# Recognising a helical surface on PncC

A protein surface rich in glycine and serine offers a binder few large side chains to grip, so recognition must rely on close fit and well-placed hydrogen bonds. The site studied here, on the nicotinamide-nucleotide amidohydrolase PncC from Microbulbifer, included such a helix, flanked by loops and the start of a strand. The binder was a 69-residue miniprotein.

Target sequence: MSTDAQLAEQIEERAQALGQELEKRHWKVTTAESCTGGAIAAAITAVAGASNWFDGAVVSYANRIKRNLLSVSREDLEELGAVSEEVVRQMASGVLGLMDANIAIAVSGIAGPDGGTDEKPVGTVWIALAHSEGQEPVDIDARRFQFEGDRARVQGQTVAEALGMMLELVREHPV

Starting binder: MVEVEFTEEYLELPSGKKFKVLSGDYKPEDGYFFAAEIEDENGDKYRAYILSYLEDGEFKFRLKYKVKQ

Modelled complex:
Amino acid sequence: MSTDAQLAEQIEERAQALGQELEKRHWKVTTAESCTGGAIAAAITAVAGASNWFDGAVVSYANRIKRNLLSVSREDLEELGAVSEEVVRQMASGVLGLMDANIAIAVSGIAGPDGGTDEKPVGTVWIALAHSEGQEPVDIDARRFQFEGDRARVQGQTVAEALGMMLELVREHPV
Amino acid sequence: MVEVEFTEEYLELPSGKKFKVLSGDYKPEDGYFFAAEIEDENGDKYRAYILSYLEDGEFKFRLKYKVKQ
């Protein structure tokens, strides 16, 4: 089985499992996507019944959209760049609130073939997971990844990892 | 989500707990979602995510949540 077929199977399995866990808890999920172009949301909506636990997502490809829809700091975008811990954290917290969700994943990275630097080479992706059950301060877990392969593989690995991170968190919470 | 009193100077919860507003893209507009930087009595800072809405001719605010900085 090819690496691409393994990723596709993993994405499908994780999205199915995520939907089951979210439905049990009456939780809703959302996404804020840059480098994946909406592929996480596409994986989610491929699951039958996703409308019970998914309302919408934001493809915040341009910095203006990150600022205007997700309230990402202009200063942080200018100083740190869109592919950074602080920006991806703000993307996740912003979309969580905009979509009134319980869990949000945000991704920002360099899928290539161009756009890398020595500090942030092609394949660098930040993923942030935000979670709130209402009254407590939101917890945000942000992680940096270095994914191998071409543009499509960087994107696919990002989708698989994002779904995995959400699934892990949801399973830590009792039904 | 909880209705709060919100001005350019402060955010006050129904409990009476009050935060100083440090900055934000305040805009009283129906259906406007925005962030503000706030600070509690202990000096702890948060980014608050707020919905502005119009009800009975008056702008009101709901705090969706805050993220500790």

All structures and outcomes were computed, and none was tested in the laboratory. The starting binder could not be placed on the target with confidence.

## Round 1: L13Y + K66Y

With L13Y + K66Y, the design ranked better and became the running best. The binder's Tyr66, in strand 6, lay against the target's Pro137 and formed a backbone-to-backbone hydrogen bond with Val138. Aromatic rings pack well on proline, which may have helped. Binder Tyr13 made no lasting contact, but the two substitutions were not tested apart.

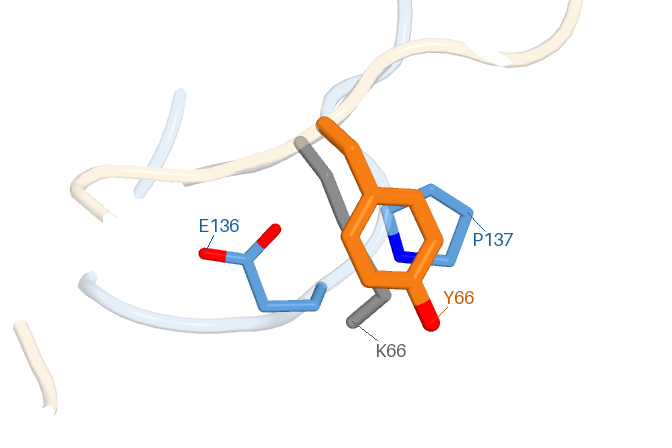
K66Y beside target Glu136 and Pro137, with the old side chain gray, the new one orange and target residues blue. Only one of the repeated predictions is pictured each time, with dashes for its possible hydrogen bonds; the text goes by what most predictions agree on, which may be fewer bonds.

## Round 2: R47L + Q69N

R47L + Q69N weakened predicted binding. The binder's Arg47 had hydrogen-bonded to the backbone of target Ser71 and rested on Gln90, whereas its Gln69 only grazed target Glu86. Leucine's side chain cannot donate that bond, a plausible reason why the binding mode became uncertain.

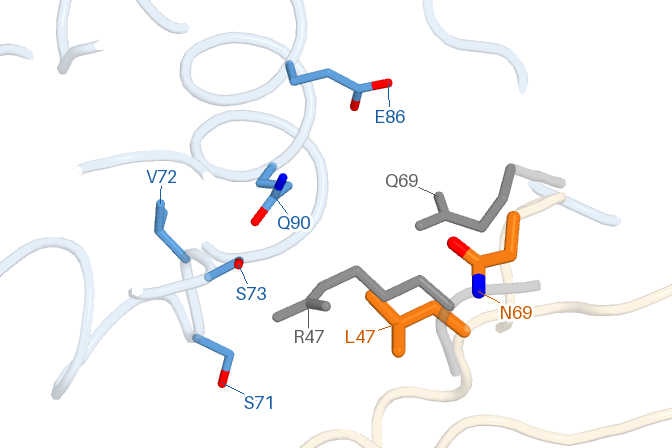
R47L + Q69N near target Ser71, Glu86 and Gln90.

## Round 3: A35G + Y66F

A35G + Y66F ranked far worse, with no reliable placement. Binder Ala35, in strand 4, had only brushed target Ser71, and Phe66 retained a ring suited to the target's Pro137, so the contacts did not explain the drop. Glycine may have destabilised the strand, or the tyrosine hydroxyl may have mattered.

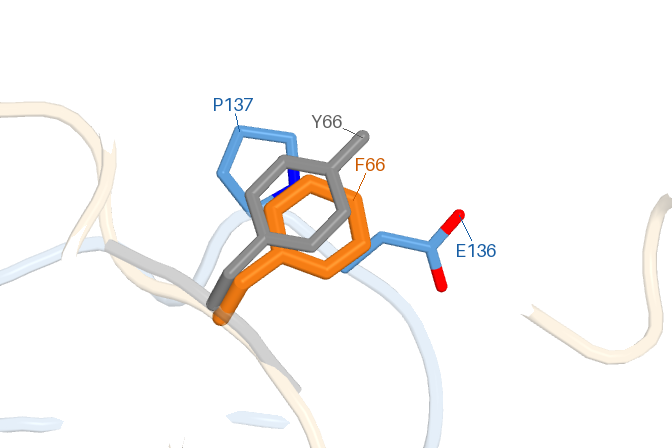
Y66F beside target Glu136 and Pro137.

## Round 4: Y49W

Y49W alone was predicted to diminish binding greatly. In strand 5, the binder's Tyr49 had covered target Ser93 and Gly94 while hydrogen-bonding to Ser93. Tryptophan is bulkier and carries its donor elsewhere, so it probably could not reproduce that fit.

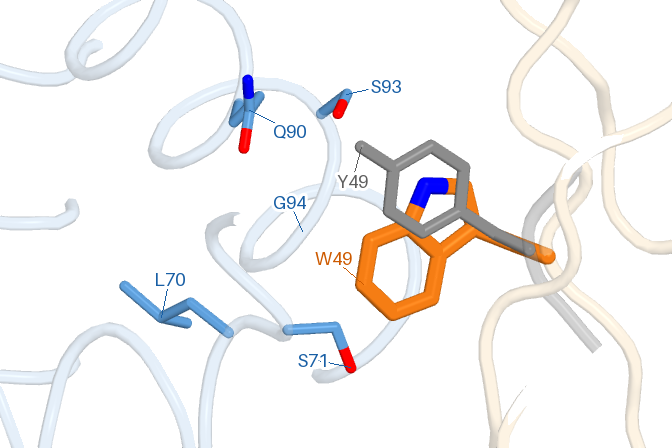
Y49W near target Ser71, Ser93 and Gly94.

## Round 5: Y49F + K64L

Predicted binding was much weaker with Y49F + K64L, and no definite complex emerged. Binder Phe49 lacked the hydroxyl for target Ser93. Binder Lys64 had lain on the target's Gly97, hydrogen-bonded to its backbone and formed a salt bridge with Asp100; leucine could supply neither polar interaction. Either loss may have been responsible.

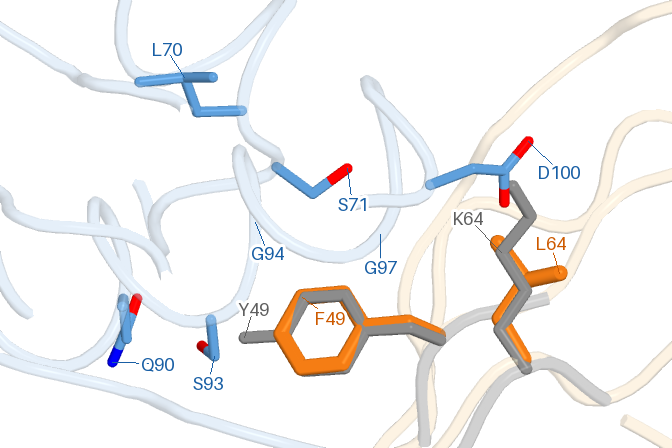
Y49F + K64L, overlaid on the earlier design's pose, near target Ser93, Gly97 and Asp100.

## Round 6: M1Y + Y65W

The M1Y + Y65W variant ranked worse and had no clear binding mode. Binder Met1 had scarcely reached target Asp100. Binder Tyr65 had hydrogen-bonded to the backbone of target Ser93 and Gly97 and packed against Ser93, Leu96, Gly97 and Val138. A larger ring may have crowded this space.

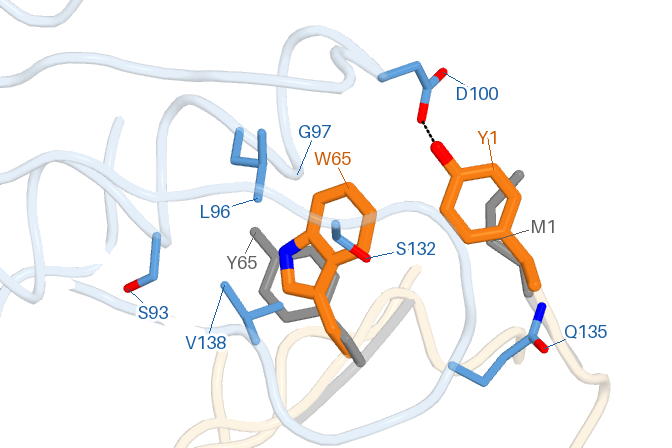
M1Y + Y65W near target Ser93, Gly97, Asp100 and Val138.

## Round 7: F33L + F34L

F33L + F34L was predicted to bind far more weakly. The binder's Phe33 had spread across target Gly94, Gly97 and Leu98, while Phe34 was marginal to target Ser71. Glycines leave a helix's backbone exposed, and a flat ring probably covered it better than branched leucine could.

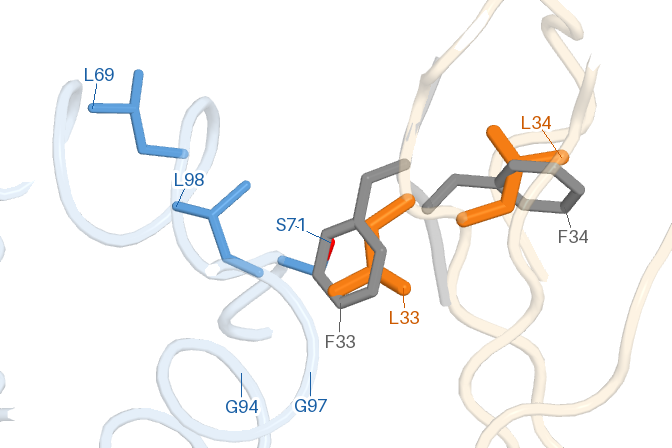
F33L + F34L near target Gly94, Gly97 and Leu98.

## Round 8: F33L + A35E

F33L + A35E ranked far worse, without a dependable pose. The binder again gave up its ring over the target's glycines. It also exchanged the small Ala35, near target Ser71, for a long, charged side chain that may have been hard to accommodate.

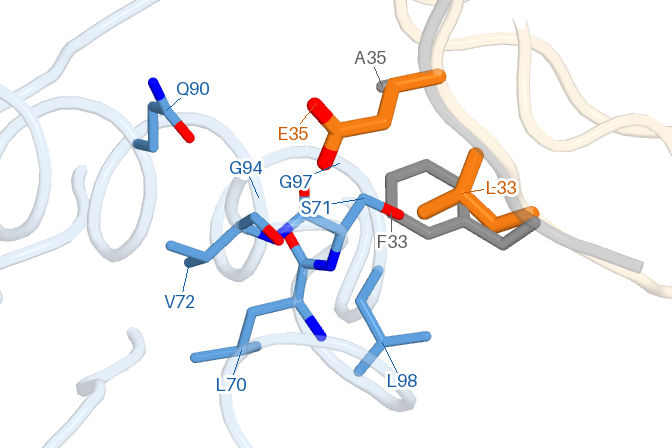
F33L + A35E, overlaid on the earlier design's pose, near target Ser71, Gly94 and Leu98.

## Round 9: F33M + A35L

For F33M + A35L, predicted binding was weaker and the placement uncertain. Methionine at binder position 33 was hydrophobic but offered no flat face to target Gly94 and Gly97. The added bulk of binder Leu35 could also have contributed.

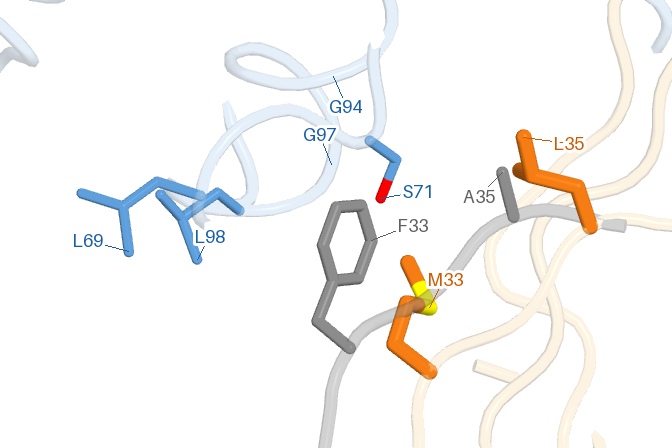
F33M + A35L near target Ser71, Gly94 and Gly97.

## Round 10: K64Y + Y66R

K64Y + Y66R sharply diminished predicted binding, leaving no settled pose. The binder lost both the charge facing target Asp100 and the ring on Pro137. A cation and an aromatic group remained on the strand, but apparently could not serve in exchanged positions.

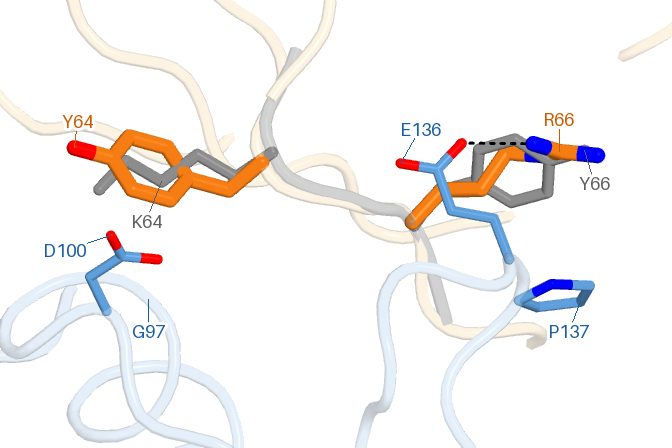
K64Y + Y66R near target Asp100 and Pro137.

## Round 11: F33L + Y65R

The design carrying F33L + Y65R ranked far worse and could not be placed reliably. Binder Arg65 would have brought a long, charged chain toward target Leu96 and Val138. Its effect could not be separated from the loss of binder Phe33.

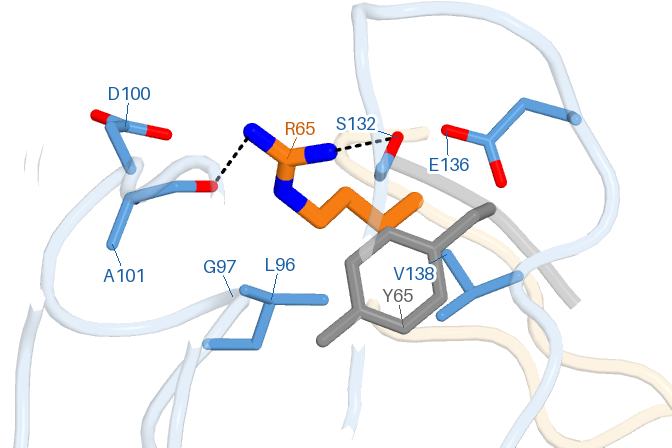
Y65R near target Leu96, Asp100 and Val138.

## Round 12: F33I + K68R

F33I + K68R was predicted to bind more weakly, in an ill-defined orientation. Binder Lys68 had been peripheral, just reaching target Arg89, and arginine conserved its charge. The likelier cause was isoleucine at binder position 33, another nonaromatic cover for the target's glycines.

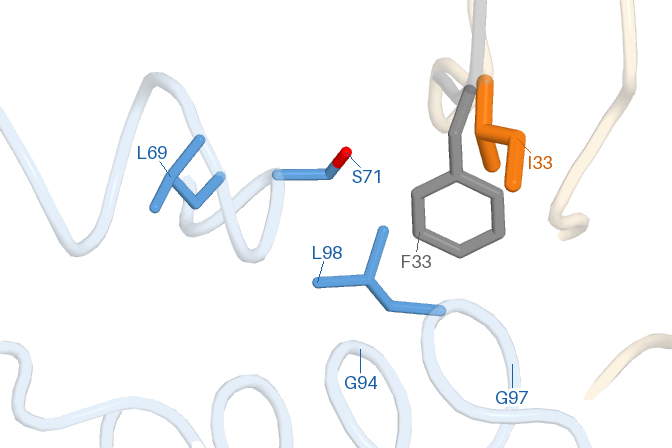
F33I near target Gly94, Gly97 and Leu98.

## Round 13: E37Y + F61Y

E37Y + F61Y was predicted to boost binding and became the running best. Neither binder position had made steady contact before. Tyr37 now skimmed target Ser73, Asp76 and Gln90, while Tyr61 still had no stable partner. Elsewhere, binder Tyr46 and Lys68 settled against target Pro137. Removing a negative charge near Asp76 may have helped, although neither substitution was isolated.

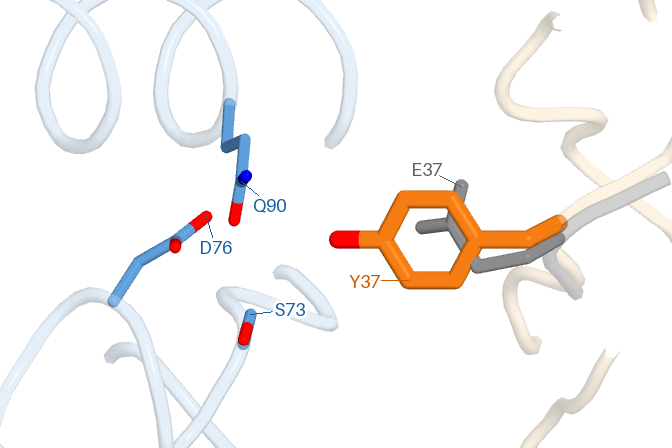
E37Y near target Ser73, Asp76 and Gln90.

## Round 14: K64L + Y66L

With K64L + Y66L, predicted binding was far weaker and the pose unresolved. The binder forfeited its salt bridge to target Asp100 and the ring that by now packed on both Glu136 and Pro137. Hydrophobicity alone seemed inadequate to replace the pair.

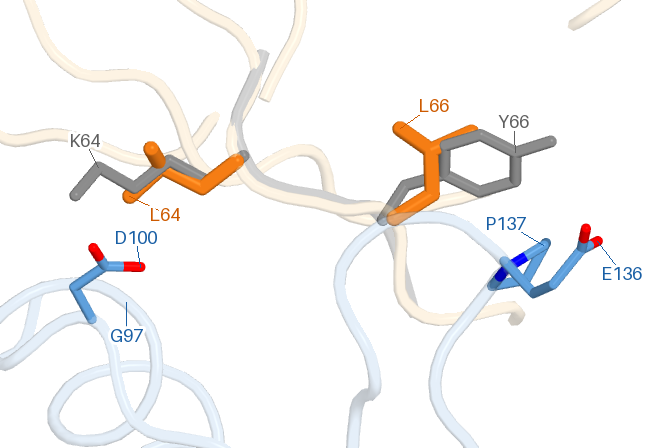
K64L + Y66L near target Asp100, Glu136 and Pro137.

## Round 15: Y65N

Y65N ranked far better and was adopted as the running best. Binder Asn65 kept the hydrogen bond to the backbone of target Ser93 and the packing on Val138, but relinquished Leu96 and Gly97. Binder Met1 now packed on target Asp100 and binder Tyr49 on target Ser71, while binder Lys68 left Pro137. The smaller side chain may have let the sheet seat more comfortably, despite touching less of the target itself.

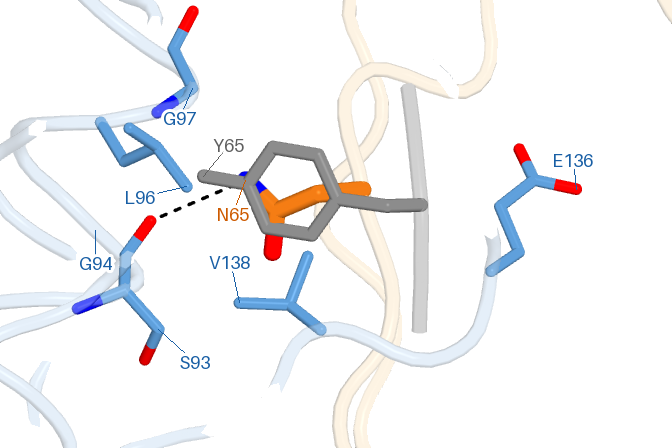
Y65N near target Ser93, Leu96, Gly97 and Val138.

## Round 16: Y46F

Y46F gave weaker predicted binding. Phenylalanine at this strand 5 position of the binder packed on target Pro137 just as tyrosine had. The hydroxyl appeared to be useful, but the contacts did not reveal why.

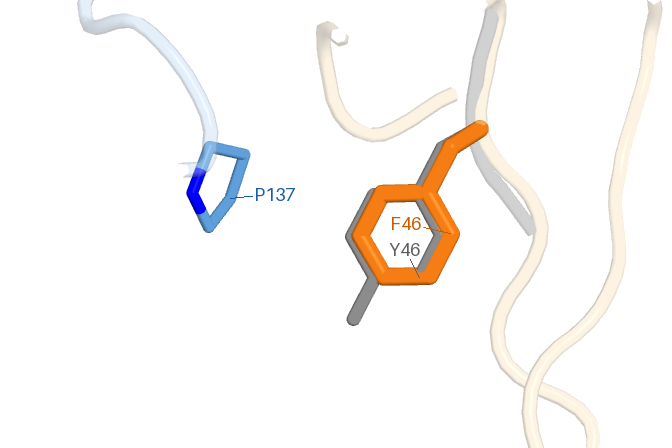
Y46F beside target Pro137.

## Round 17: N65Y + Y66W

N65Y + Y66W ranked far worse. Binder Tyr65 recovered its former contacts, Trp66 added a hydrogen bond to target Glu136, and Tyr37 gained one to Asp76. However, binder Met1, Tyr46 and Tyr49 lost their packing on target Asp100, Pro137 and Ser71, respectively. Undoing Y65N could have explained the decline, so tryptophan's own effect remained unclear.

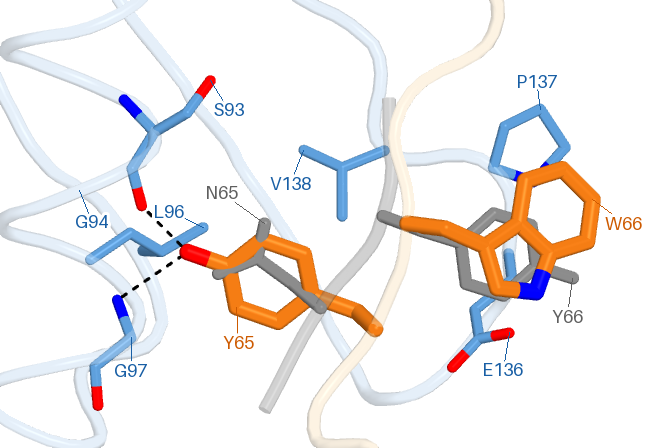
N65Y + Y66W near target Ser93, Glu136, Pro137 and Val138.

## Round 18: Y49N + K64V

Y49N + K64V was predicted to bind more weakly. Binder Asn49 hydrogen-bonded to target Ser71 and Ser93 but lost the ring's packing. Binder Val64 still touched target Gly97, without lysine's hydrogen bond or salt bridge. Binder Phe33 shifted from target Gly97 and Leu98 toward Leu70 and Ser71, and binder Met1 left Asp100. The new bonds, including one from binder Arg47 to target Gln90, apparently did not compensate.

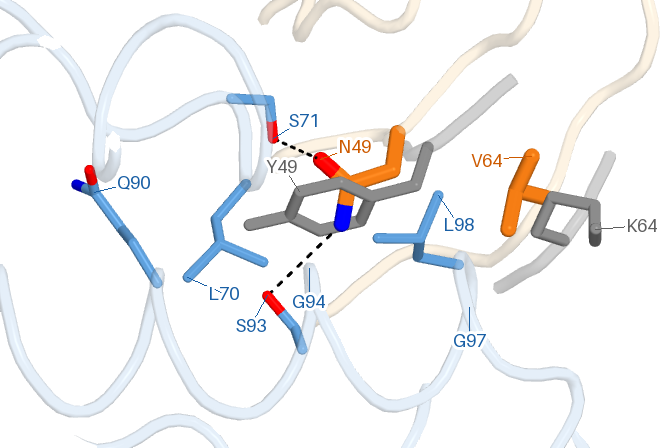
Y49N + K64V near target Ser71, Ser93, Gly97 and Leu98.

## The final design

The best design came from round 15 and carried L13Y + E37Y + F61Y + Y65N + K66Y. It ranked far better than the start and had a confidently predicted interface.

Final binder: MVEVEFTEEYLEYPSGKKFKVLSGDYKPEDGYFFAAYIEDENGDKYRAYILSYLEDGEFKYRLKNYVKQ

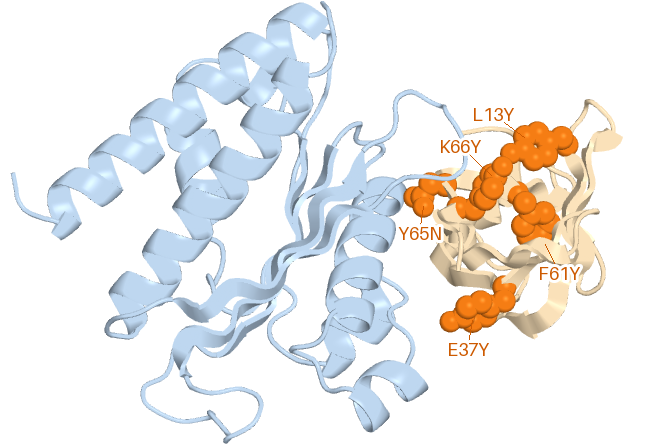
The final complex, with the target pale blue, the binder pale orange and side chains that differ from the start as orange spheres.

## What this target asks of a binder

The predictions favored a sheet that laid aromatic rings on the target's glycine-bearing helix: binder Phe33 over Gly94, Gly97 and Leu98, and binder Tyr49 over Ser93 and Gly94, with a hydrogen bond to Ser93. Long, positively charged side chains flanked them, binder Arg47 reaching the backbone of target Ser71 and binder Lys64 pairing with target Asp100.

Binder position 65 did best with small, polar asparagine. Tyrosines at binder positions 46 and 66 met target Pro137, while the backbone of Tyr66 bonded to target Val138 and binder Val67 packed on target Ile140.

Single substitutions argued against tryptophan at binder position 49, tyrosine at 65 and phenylalanine at 46. Paired substitutions argued, less conclusively, against losing the ring at 33, the charges at 47 and 64, the alanine at 35 or the tyrosine at 66. Extra bulk and extra hydrogen bonds did not in themselves bring stronger predicted binding.